The target is the scytalone dehydratase-like protein Arp1.

Target sequence: MPAKVTPEDALYLSAIAFDWADSFDTKSANGQDWDRLRQILAPILNVDYSFLSGPRDESMTAEDFIAFASGENMLGSSLIDTQHLIGASKYNWISETVVQGAHQVRAAHQKYTDSTKATVEAKGHGHALVYIKYSKTGGEWKLCGIKPTMYWSEYNIAKIWGHGG

Starting antibody Fv, numbered sequentially along each chain: VH: EVQLVESGGGLVQPGGSLRLSCAASGFSLRYYLMSWVRQAPGKGLEWVANIQDYFGNKYYLDSLKGRFTISRDNAKNSLYLQMNSLRAEDTAVYYCARDPRGNKRFFYPWGQGTLVTVSS VL: DIQMTQSPSSLSASVGDRVTITCRASQGDSLYLAWYQQKPGKAPKLLLYAADKLQSGVPSRFSGSGSGTDFTLTISSLQPEDFATYYCQQFDNNRFTFGQGTKVEIK

In silico complex, binder last:
């Protein structure tokens, strides 16, 4: 019988999932805090954003992942506001050292025409199951893989990602 | 360590063509905004072109559009600048530069530069 | 199109002086405002980003301020190694623009 993820581990993994989501959503006068995202990443990740026309890279470095995610034609744009709502999550051991979380996610996106944010150019919302892999690196749980799968999207998500210009 | 090395500069006649290369190491350039920046002798810095992030959108200094083309080869981890119909005012040191942060715009690191001289 | 104006074009100062260089950018986000130092024969070196954030390894005598259209680079106590040309840089509409530069000469 495969071991169950303990409640203590599940709580800690849920905090990592929140930090992942909120790293995109919370902005200050200085923009997003990408160091917060860096702190929860393993050094090497298995990334599969191919469903969303993004990279598929089985050994992507954490710095390269942050560079992708923070791109001007991705969620690092000052013209895009987001909210990634995490619903129910399920955690399973997939090996002796790796836990996979299946996370219900609704990701709302709104793009403005300019920095005044007075006029909305586009909306795009995803309804997804996001698979996140977690492993211990240096005695702490870290995000070591991510694969979004989308059930469906609303409005014009294609205008949000990859099509800035 | 993160490093950029330009090559391909040299002497070329007006109306000629030249292709500059920039070899990147220590990171996968396909995920970053990469730029060419030039500096004519005794003059200031002038941004030339960029290729942005994973999706690869390209932007140029307006006066150079149609003559210069930025590109990259992800398998070779290299950035290129194809320069056509060269003029004397294109004489400059050409730098390759990386923008490491998507929501803040600055260049780090820079390459050492490669000199292009356009004269008859 | 961003109009970038640096002042002064050049200056001379003594070791220990406080030096101020200004940059006016007609538009753009202060998160995109950066400052560079360039010594003869060398590539530019990043000093500050996001108008006032000091790059790792840059001495604390360098500081930045400003918002909107007016930005300032300050060297609180000029050192002999600070002889160089300084550039501001802005980004807007997917394009970068540099100021024309300020040459700092040590008396």
């Amino acid at each position: 019988m495969p071991a169950k993820v303990t409640p203590e581990d599940a709580l800690y993994l849920s905090a990592i999932a929140f930090d992942w989501a909120d790293s995109f959503d919370t902005k200050s006068a200085n923009g997003q805090d990408w160091d917060r995202l860096r702190q929860i990443l393993a050094p090497i990740l298995n990334v599969d954003y191919s469903f969303l026309s993004g990279p598929r890279d089985e050994s992507m470095t954490a710095e390269d992942f942050i560079a992708f995610a923070s791109g001007e034609n991705m969620l690092g744009s000052s013209l895009i506001d987001t909210q990634h709502l995490i619903g129910a999550s399920k955690y399973n051991w997939i090996s002796e050292t790796v836990v996979q979380g299946a996370h219900q996610v609704r990701a709302a996106h709104q793009k403005y025409t300019d920095s005044t944010k007075a006029t909305v150019e586009a909306k795009g919302h995803g309804h997804a199951l996001v698979y996140i892999k977690y492993s211990k690196t240096g005695g702490e749980w870290k995000l070591c893989g991510i694969k979004p799968t989308m059930y469906w999207s609303e409005y014009n998500i294609a205008k949000i990602w990859g099509h800035g210009g | 360590e993160v490093q950029l090395v330009e090559s391909g500069g040299g002497l070329v006649q007006p109306g000629g063509s030249l292709r500059l290369s920039c070899a990147a190491s220590g990171f996968s350039l396909r995920y970053y905004l990469m730029s060419w920046v030039r500096q004519a002798p005794g003059k200031g810095l002038e941004w030339v072109a960029n290729i942005q992030d994973y999706f690869g959108n390209k932007y140029y200094l307006d006066s150079l559009k149609g003559r210069f083309t930025i590109s990259r080869d992800n398998a070779k981890n290299s950035l290129y600048l194809q320069m056509n119909s060269l003029r004397a005012e294109d004489t400059a040191v050409y730098y390759c530069a990386r923008d490491p942060r998507g929501n803040k715009r600055f260049f780090y690191p820079w390459g050492q530069g490669t000199l292009v001289t356009v004269s008859s | 199109d961003i109009q970038m104006t640096q002042s002064p074009s050049s200056l001379s100062a003594s070791v220990g002086d406080r030096v101020t260089i200004t940059c006016r950018a007609s538009q753009g986000d202060s998160l995109y405002l950066a400052w560079y130092q360039q010594k003869p024969g060398k590539a530019p070196k990043l000093l500050l980003y996001a108008a006032d954030k000091l790059q790792s390894g840059v001495p604390s005598r360098f500081s930045g301020s400003g918002s909107g259209t007016d930005f300032t680079l300050t060297i609180s106590s000029l050192q002999p190694e600070d002889f160089a040309t300084y550039y501001c840089q802005q980004f807007d509409n997917n394009r970068f623009t540099f100021g024309q530069g300020t040459k700092v000469e040590i008396k």

Every structure here, and every gain, loss or lack of change in affinity, was computed rather than measured.

The first mutant changed light-chain Asn94 to Gly in CDR-L3, where the asparagine only grazed target Glu72. Predicted affinity rose, and this mutant became the parent, the design to build on and compare against. Glycine made no steady contact, and heavy-chain Tyr31 and Lys104 lost hydrogen bonds, so the contacts did not explain the gain.

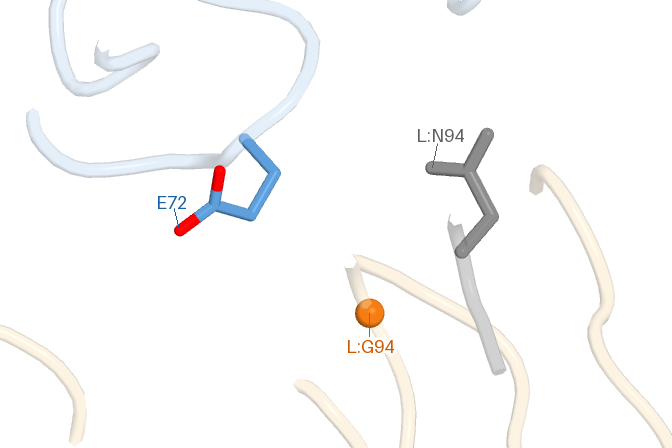
Light-chain Asn94 to Gly near target Glu72, with the old side chain gray, the new one orange and target residues blue. In every panel, a dashed line is a polar contact in that particular model; the text counts only contacts that most of the models share.

The next mutant combined heavy-chain Gly102 to Val with light-chain Leu31 to Tyr and Tyr32 to His. Gly102, in CDR-H3, hydrogen-bonded through its backbone to target Ser70. In CDR-L1, Leu31 lay against target Ala29 and Asn30, while Tyr32 had no steady partner. Predicted affinity fell sharply. Valine rested on Ser70 and Gly71 without the hydrogen bond, Tyr31 kept only Asn30, and His32 found no partner. The three effects could not be separated.

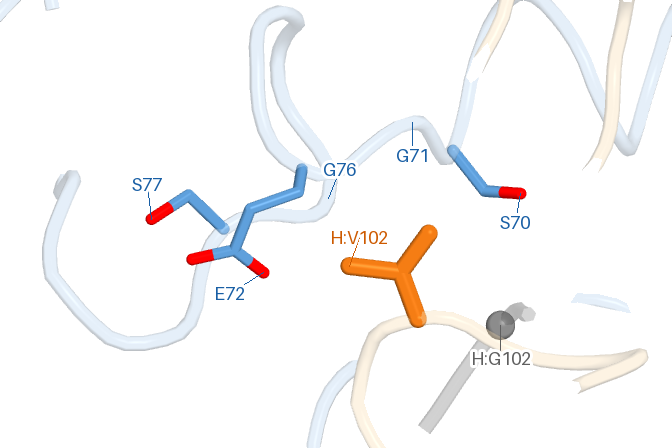
Heavy-chain Gly102 to Val near target Ser70, Gly71 and Glu72, with the old binder laid onto the new pose.

Heavy-chain Gln52 to Tyr altered a CDR-H2 residue that brushed target Glu72 and Asn73. A large fall in predicted affinity followed. The ring settled against Glu72, but heavy-chain Tyr31 lost contact with target Phe68, and Phe55 with Asn73. The added bulk may have displaced its neighbours.

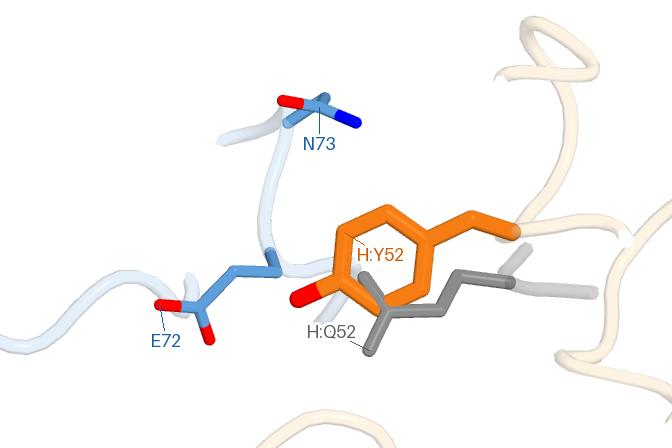
Heavy-chain Gln52 to Tyr beside target Glu72 and Asn73.

Heavy-chain Arg101 to Ala removed a CDR-H3 side chain that lay on target Ala67 and Gly71 and hydrogen-bonded to the Ser70 backbone. Predicted affinity rose, making this the new parent. Alanine nestled against Glu63, Ile66 and Ala67 on a target helix, and heavy-chain Asn103 gained a hydrogen bond to the target Gly76 backbone. A compact nonpolar group probably suited this surface better than a long cation, particularly with target Arg38 nearby.

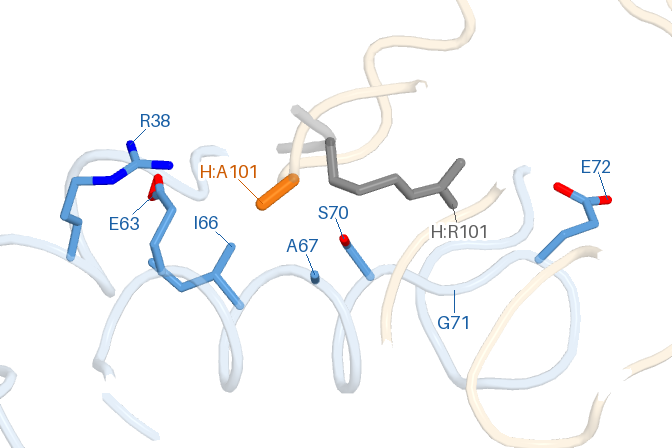
Heavy-chain Arg101 to Ala among target Arg38, Glu63, Ile66, Ala67 and Ser70.

Heavy-chain Asp53 to Lys and Asn103 to Leu came together with light-chain Asp29 to Gln. Asp53 touched target Gly71 and hydrogen-bonded to Asn73, Asn103 bonded to Gly76, and Asp29 had no steady contact. Predicted affinity fell steeply, and the complex could not be modelled reliably. Reversing a charge or removing a polar group could each have disrupted hydrogen bonding, but neither was tested alone.

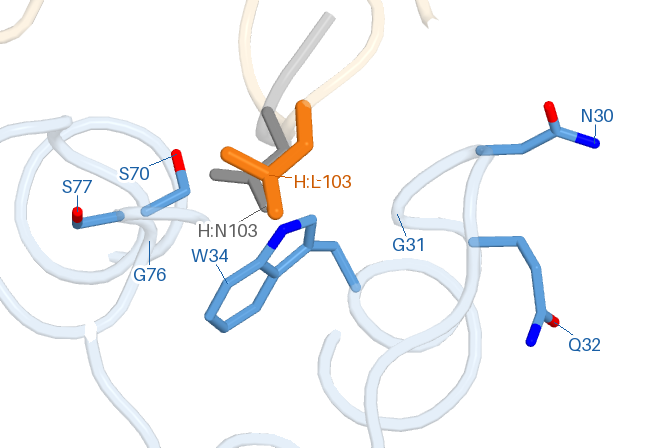
Heavy-chain Asn103 to Leu, with target Gln32, Trp34 and Gly76.

Heavy-chain Tyr31 to Met replaced a CDR-H1 ring that contacted target Pro55, Met60, Asp64 and Phe68 and hydrogen-bonded to Asp57. Predicted affinity held about level, so the parent stayed. Methionine kept Pro55 and Asp64, while heavy-chain Phe55 picked up target Leu52. A long hydrophobic side chain could apparently stand in here, even without the hydrogen bond.

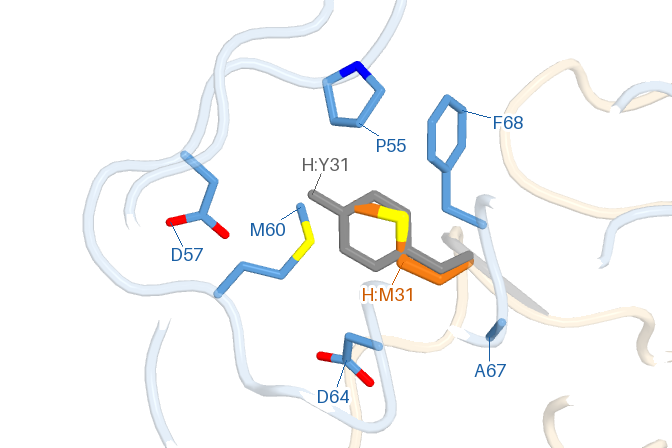
Heavy-chain Tyr31 to Met near target Pro55, Asp57, Met60, Asp64 and Phe68.

Heavy-chain Gly102 to Phe was a single swap at the residue whose backbone bonded to target Ser70. Predicted affinity fell by a wide margin. That bond vanished, and the ring merely skimmed target Trp34 and Ser70. Heavy-chain Ala101 also lost Ile66, and Tyr32 its bond to the Glu63 backbone. Glycine, having no side chain, probably let the loop approach the helix closely.

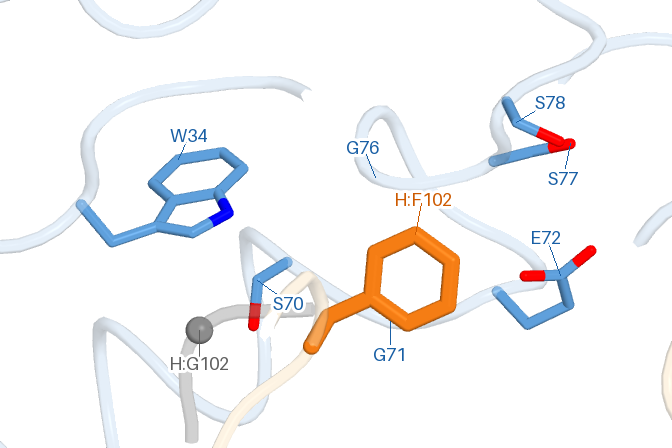
Heavy-chain Gly102 to Phe near target Trp34, Ser70 and Gly71.

Heavy-chain Tyr31 to Asn put a short amide in place of the ring spanning target Pro55, Met60, Asp64 and Phe68. Predicted affinity fell. Asparagine retained only Phe68, although heavy-chain Phe55 gained target Leu52 and His163. The amide was probably too short and polar to cover this patch.

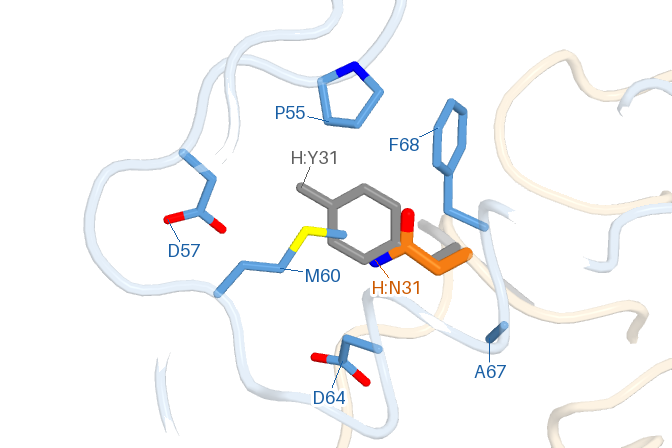
Heavy-chain Tyr31 to Asn near target Pro55, Met60, Asp64 and Phe68.

In another mutant, heavy-chain Asn103 to His changed the residue bonded to the target Gly76 backbone. There was little change in predicted affinity, and the swap was not kept. Histidine preserved that bond and also reached Ser77, while heavy-chain Gln52 lost a bond to Asn73. Either polar side chain seemed able to serve.

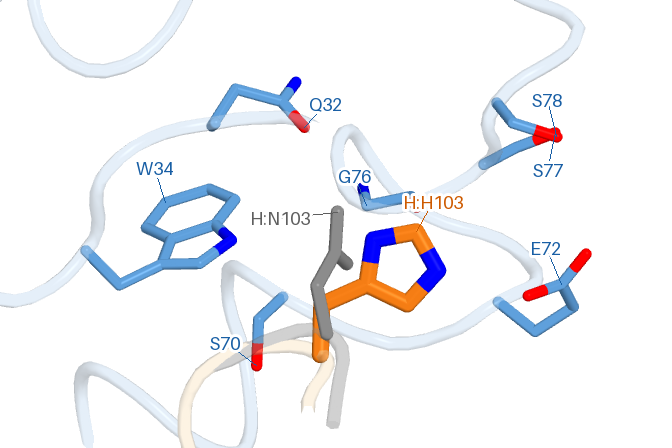
Heavy-chain Asn103 to His beside target Gly76 and Ser77.

Heavy-chain Tyr32 to Trp and Gly102 to Lys were joined by light-chain Tyr32 to Asp. Heavy-chain Tyr32, in CDR-H1, lay on target Asp64 and Ala67 and hydrogen-bonded to Asp64 and the Glu63 backbone. Gly102 bonded to Ser70, and light-chain Tyr32 grazed Gly76 and Ser78. Predicted affinity fell. Tryptophan kept the Asp64 bond, but lysine lost the Ser70 bond and aspartate made no steady contact. Heavy-chain Tyr54 and Asn103 lost hydrogen bonds too. Replacing glycine was a plausible cause, given the phenylalanine result.

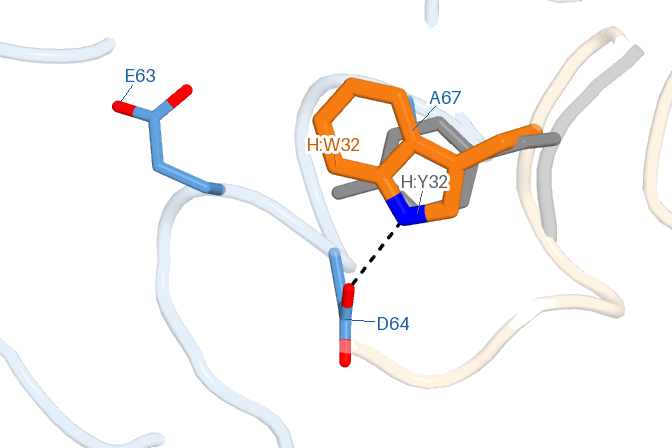
Heavy-chain Tyr32 to Trp against target Glu63, Asp64 and Ala67.

Heavy-chain Asn57 to Asp added a charge in CDR-H2, where asparagine hydrogen-bonded to target Asn73 and the Gly164 backbone. Predicted affinity barely moved, leaving the parent in place. Aspartate kept the Asn73 bond but not the one to Gly164, which suggested that the latter mattered little.

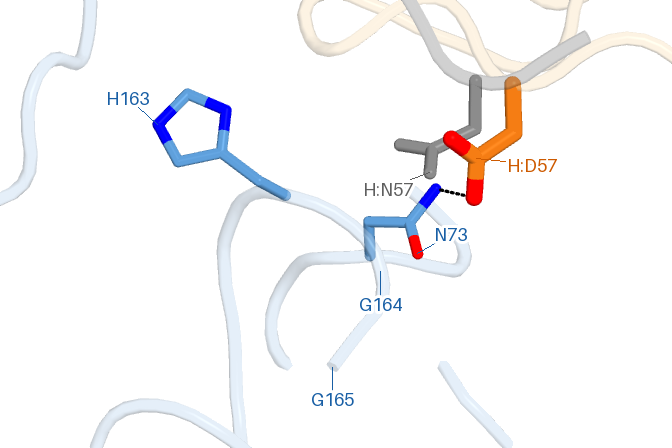
Heavy-chain Asn57 to Asp near target Asn73 and Gly164.

Heavy-chain Ala101 to Pro stiffened the loop where it met target Glu63, Ile66 and Ala67. With predicted affinity essentially unchanged, alanine stayed. Proline touched the same residues, consistent with a preference for compact nonpolar groups.

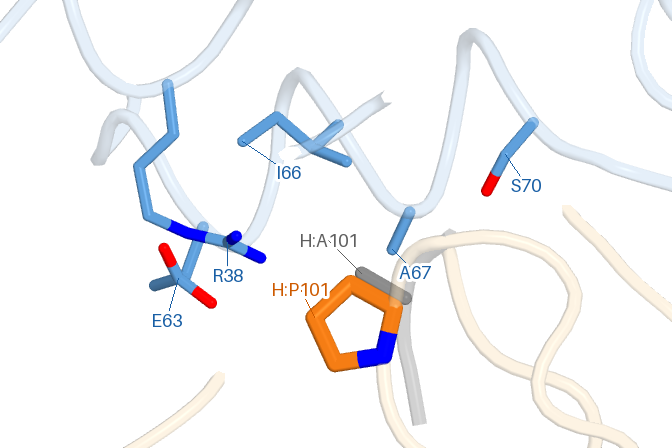
Heavy-chain Ala101 to Pro against target Glu63, Ile66 and Ala67.

Three heavy-chain swaps were then combined: Ser28 to Asn, Tyr32 to Trp and Lys58 to Ile. Ser28, in CDR-H1, hydrogen-bonded to target Asp64, Tyr32 engaged Glu63, Asp64 and Ala67, and Lys58, in CDR-H2, had no steady contact. Predicted affinity rose, and all three were carried into the new parent. Tryptophan covered Glu63, Asp64 and Ala67 and still bonded to Asp64. Asn28 only brushed Asp57 and Asp64, and Ile58 remained without a partner. Elsewhere, heavy-chain Asn103 gained a bond to target Trp34 and Tyr54 lost one to Gly54. The broader ring may have helped, but no mutant isolated it.

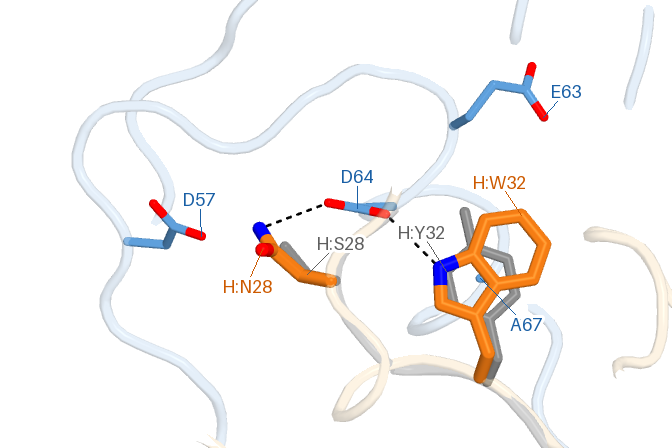
Heavy-chain Tyr32 to Trp and Ser28 to Asn near target Asp57, Glu63, Asp64 and Ala67.

Heavy-chain Tyr31 to His revisited the ring that covered target Pro55, Met60, Asp64 and Phe68 and bonded to Asp57. The fall in predicted affinity was large. No reliable structure emerged to explain it, although a smaller, more polar ring might have covered the patch poorly.

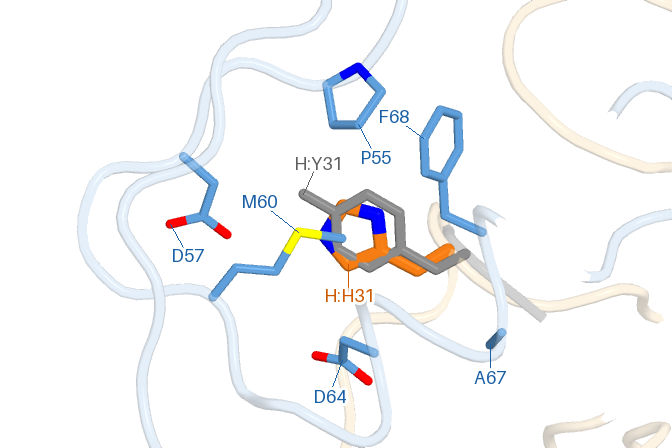
Heavy-chain Tyr31 to His, with target Pro55, Asp57, Met60, Asp64 and Phe68.

Heavy-chain Phe55 to Asn and Gly102 to Trp were combined with light-chain Leu31 to Asn. Phe55, in CDR-H2, rested on target Phe68, Met74 and Gly162, Gly102 bonded to Ser70, and Leu31 touched Asn30. Predicted affinity fell heavily. Asn55 bonded to the Asn73 backbone but gave up Phe68 and Met74, and Asn31 only grazed the target. Trp102 reached Trp34, Arg38, Glu63 and Ile66, yet both it and heavy-chain Arg105 lacked the parent's bonds to Ser70. The new contacts apparently could not offset the losses, whichever swap was most responsible.

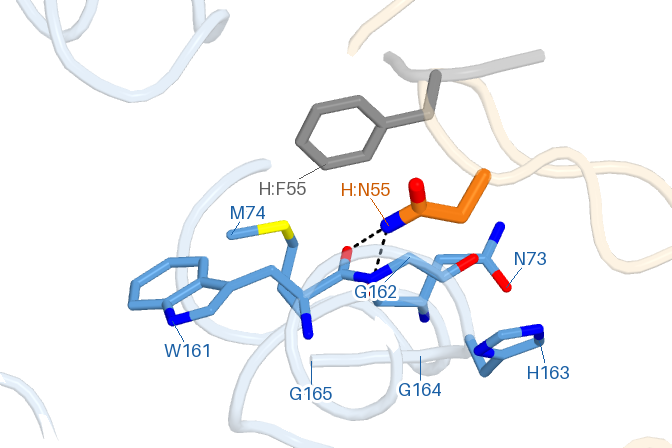
Heavy-chain Phe55 to Asn near target Asn73, Met74 and Gly162.

Heavy-chain Arg105 to Ser shortened a CDR-H3 residue that formed a salt bridge with target Glu72 and a hydrogen bond to the Ser70 backbone. Predicted affinity fell. Serine made no steady contact, while heavy-chain Ala101 lost Ile66 and Asn103 lost Trp34. Arginine's reach and charge probably helped anchor the whole loop.

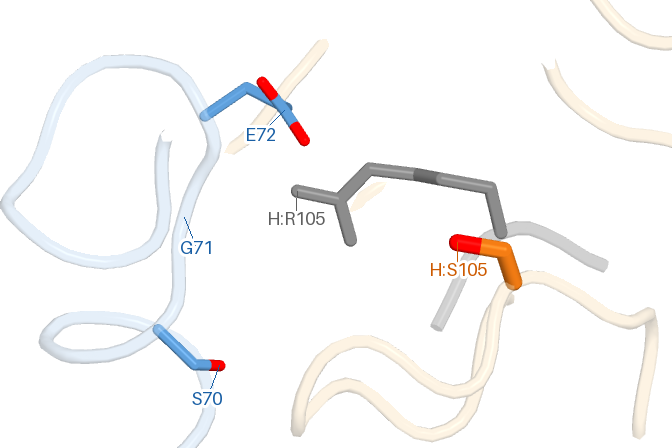
Heavy-chain Arg105 to Ser near target Ser70, Gly71 and Glu72.

Heavy-chain Tyr31 to Arg and Arg105 to Lys accompanied light-chain Tyr32 to Phe. Tyr31 covered the patch around target Pro55 and Phe68, Arg105 held Ser70 and Glu72, and light-chain Tyr32 skimmed Glu72 and Ser78. Predicted affinity fell far below the parent's, and no dependable arrangement was found. The polar replacement at position 31 was a suspect, but the swaps were not separated.

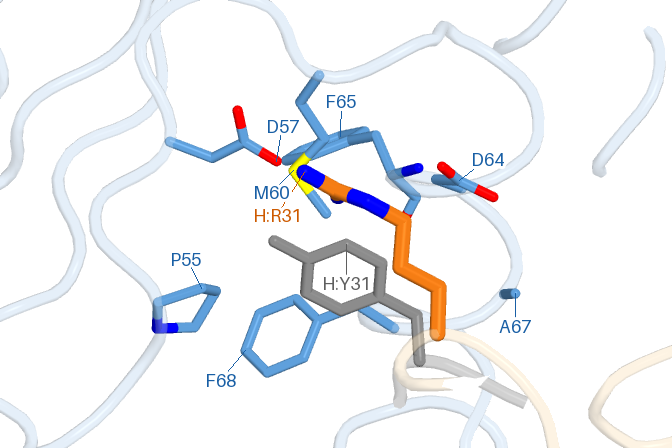
Heavy-chain Tyr31 to Arg near target Pro55, Asp57, Asp64 and Phe68, with the mutant laid onto the earlier design's pose.

The best design carried light-chain Asn94 to Gly and heavy-chain Arg101 to Ala, Ser28 to Asn, Tyr32 to Trp and Lys58 to Ile. Its predicted affinity was far above that of the start, and its interface was modelled with confidence.

Final sequence: VH: EVQLVESGGGLVQPGGSLRLSCAASGFNLRYWLMSWVRQAPGKGLEWVANIQDYFGNIYYLDSLKGRFTISRDNAKNSLYLQMNSLRAEDTAVYYCARDPAGNKRFFYPWGQGTLVTVSS VL: DIQMTQSPSSLSASVGDRVTITCRASQGDSLYLAWYQQKPGKAPKLLLYAADKLQSGVPSRFSGSGSGTDFTLTISSLQPEDFATYYCQQFDNGRFTFGQGTKVEIK

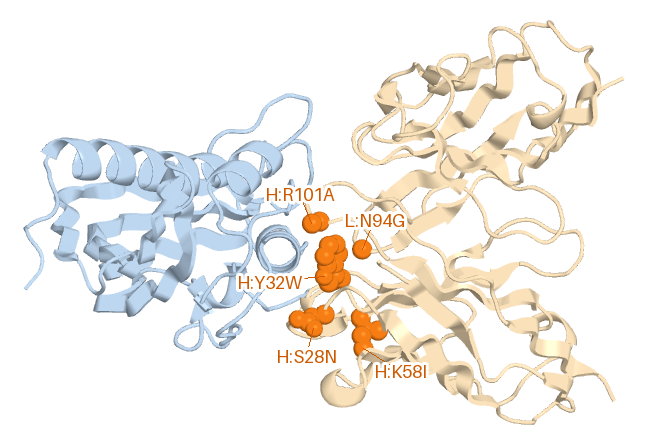
The whole final complex, with the target pale blue, the binder pale orange and side chains differing from the start as orange spheres.

Against this target, the predictions favored a heavy-chain grip on the helix from Glu63 to Ser70 and its neighbouring loops. Heavy-chain position 31 needed a sizeable hydrophobic side chain, Tyr or Met, over target Pro55 and Asp64. Position 32 accommodated Tyr or Trp, each able to hydrogen-bond to Asp64. Heavy-chain Tyr54 and Phe55 supplied aromatic contact with target Phe68 and Asp53 bonded to Asn73, though none was varied alone. In CDR-H3, the favored pattern was Ala or Pro at 101, Gly at 102 against target Ser70, polar Asn or His at 103, and Arg at 105 facing target Glu72. The light chain touched the target more sparingly, through Leu31 and Phe91, and did better with Gly at 94. The heavy-chain swaps to avoid were a side chain at 102, a small polar residue at 31 or 105, a bulky ring at 52, and a return to arginine at 101.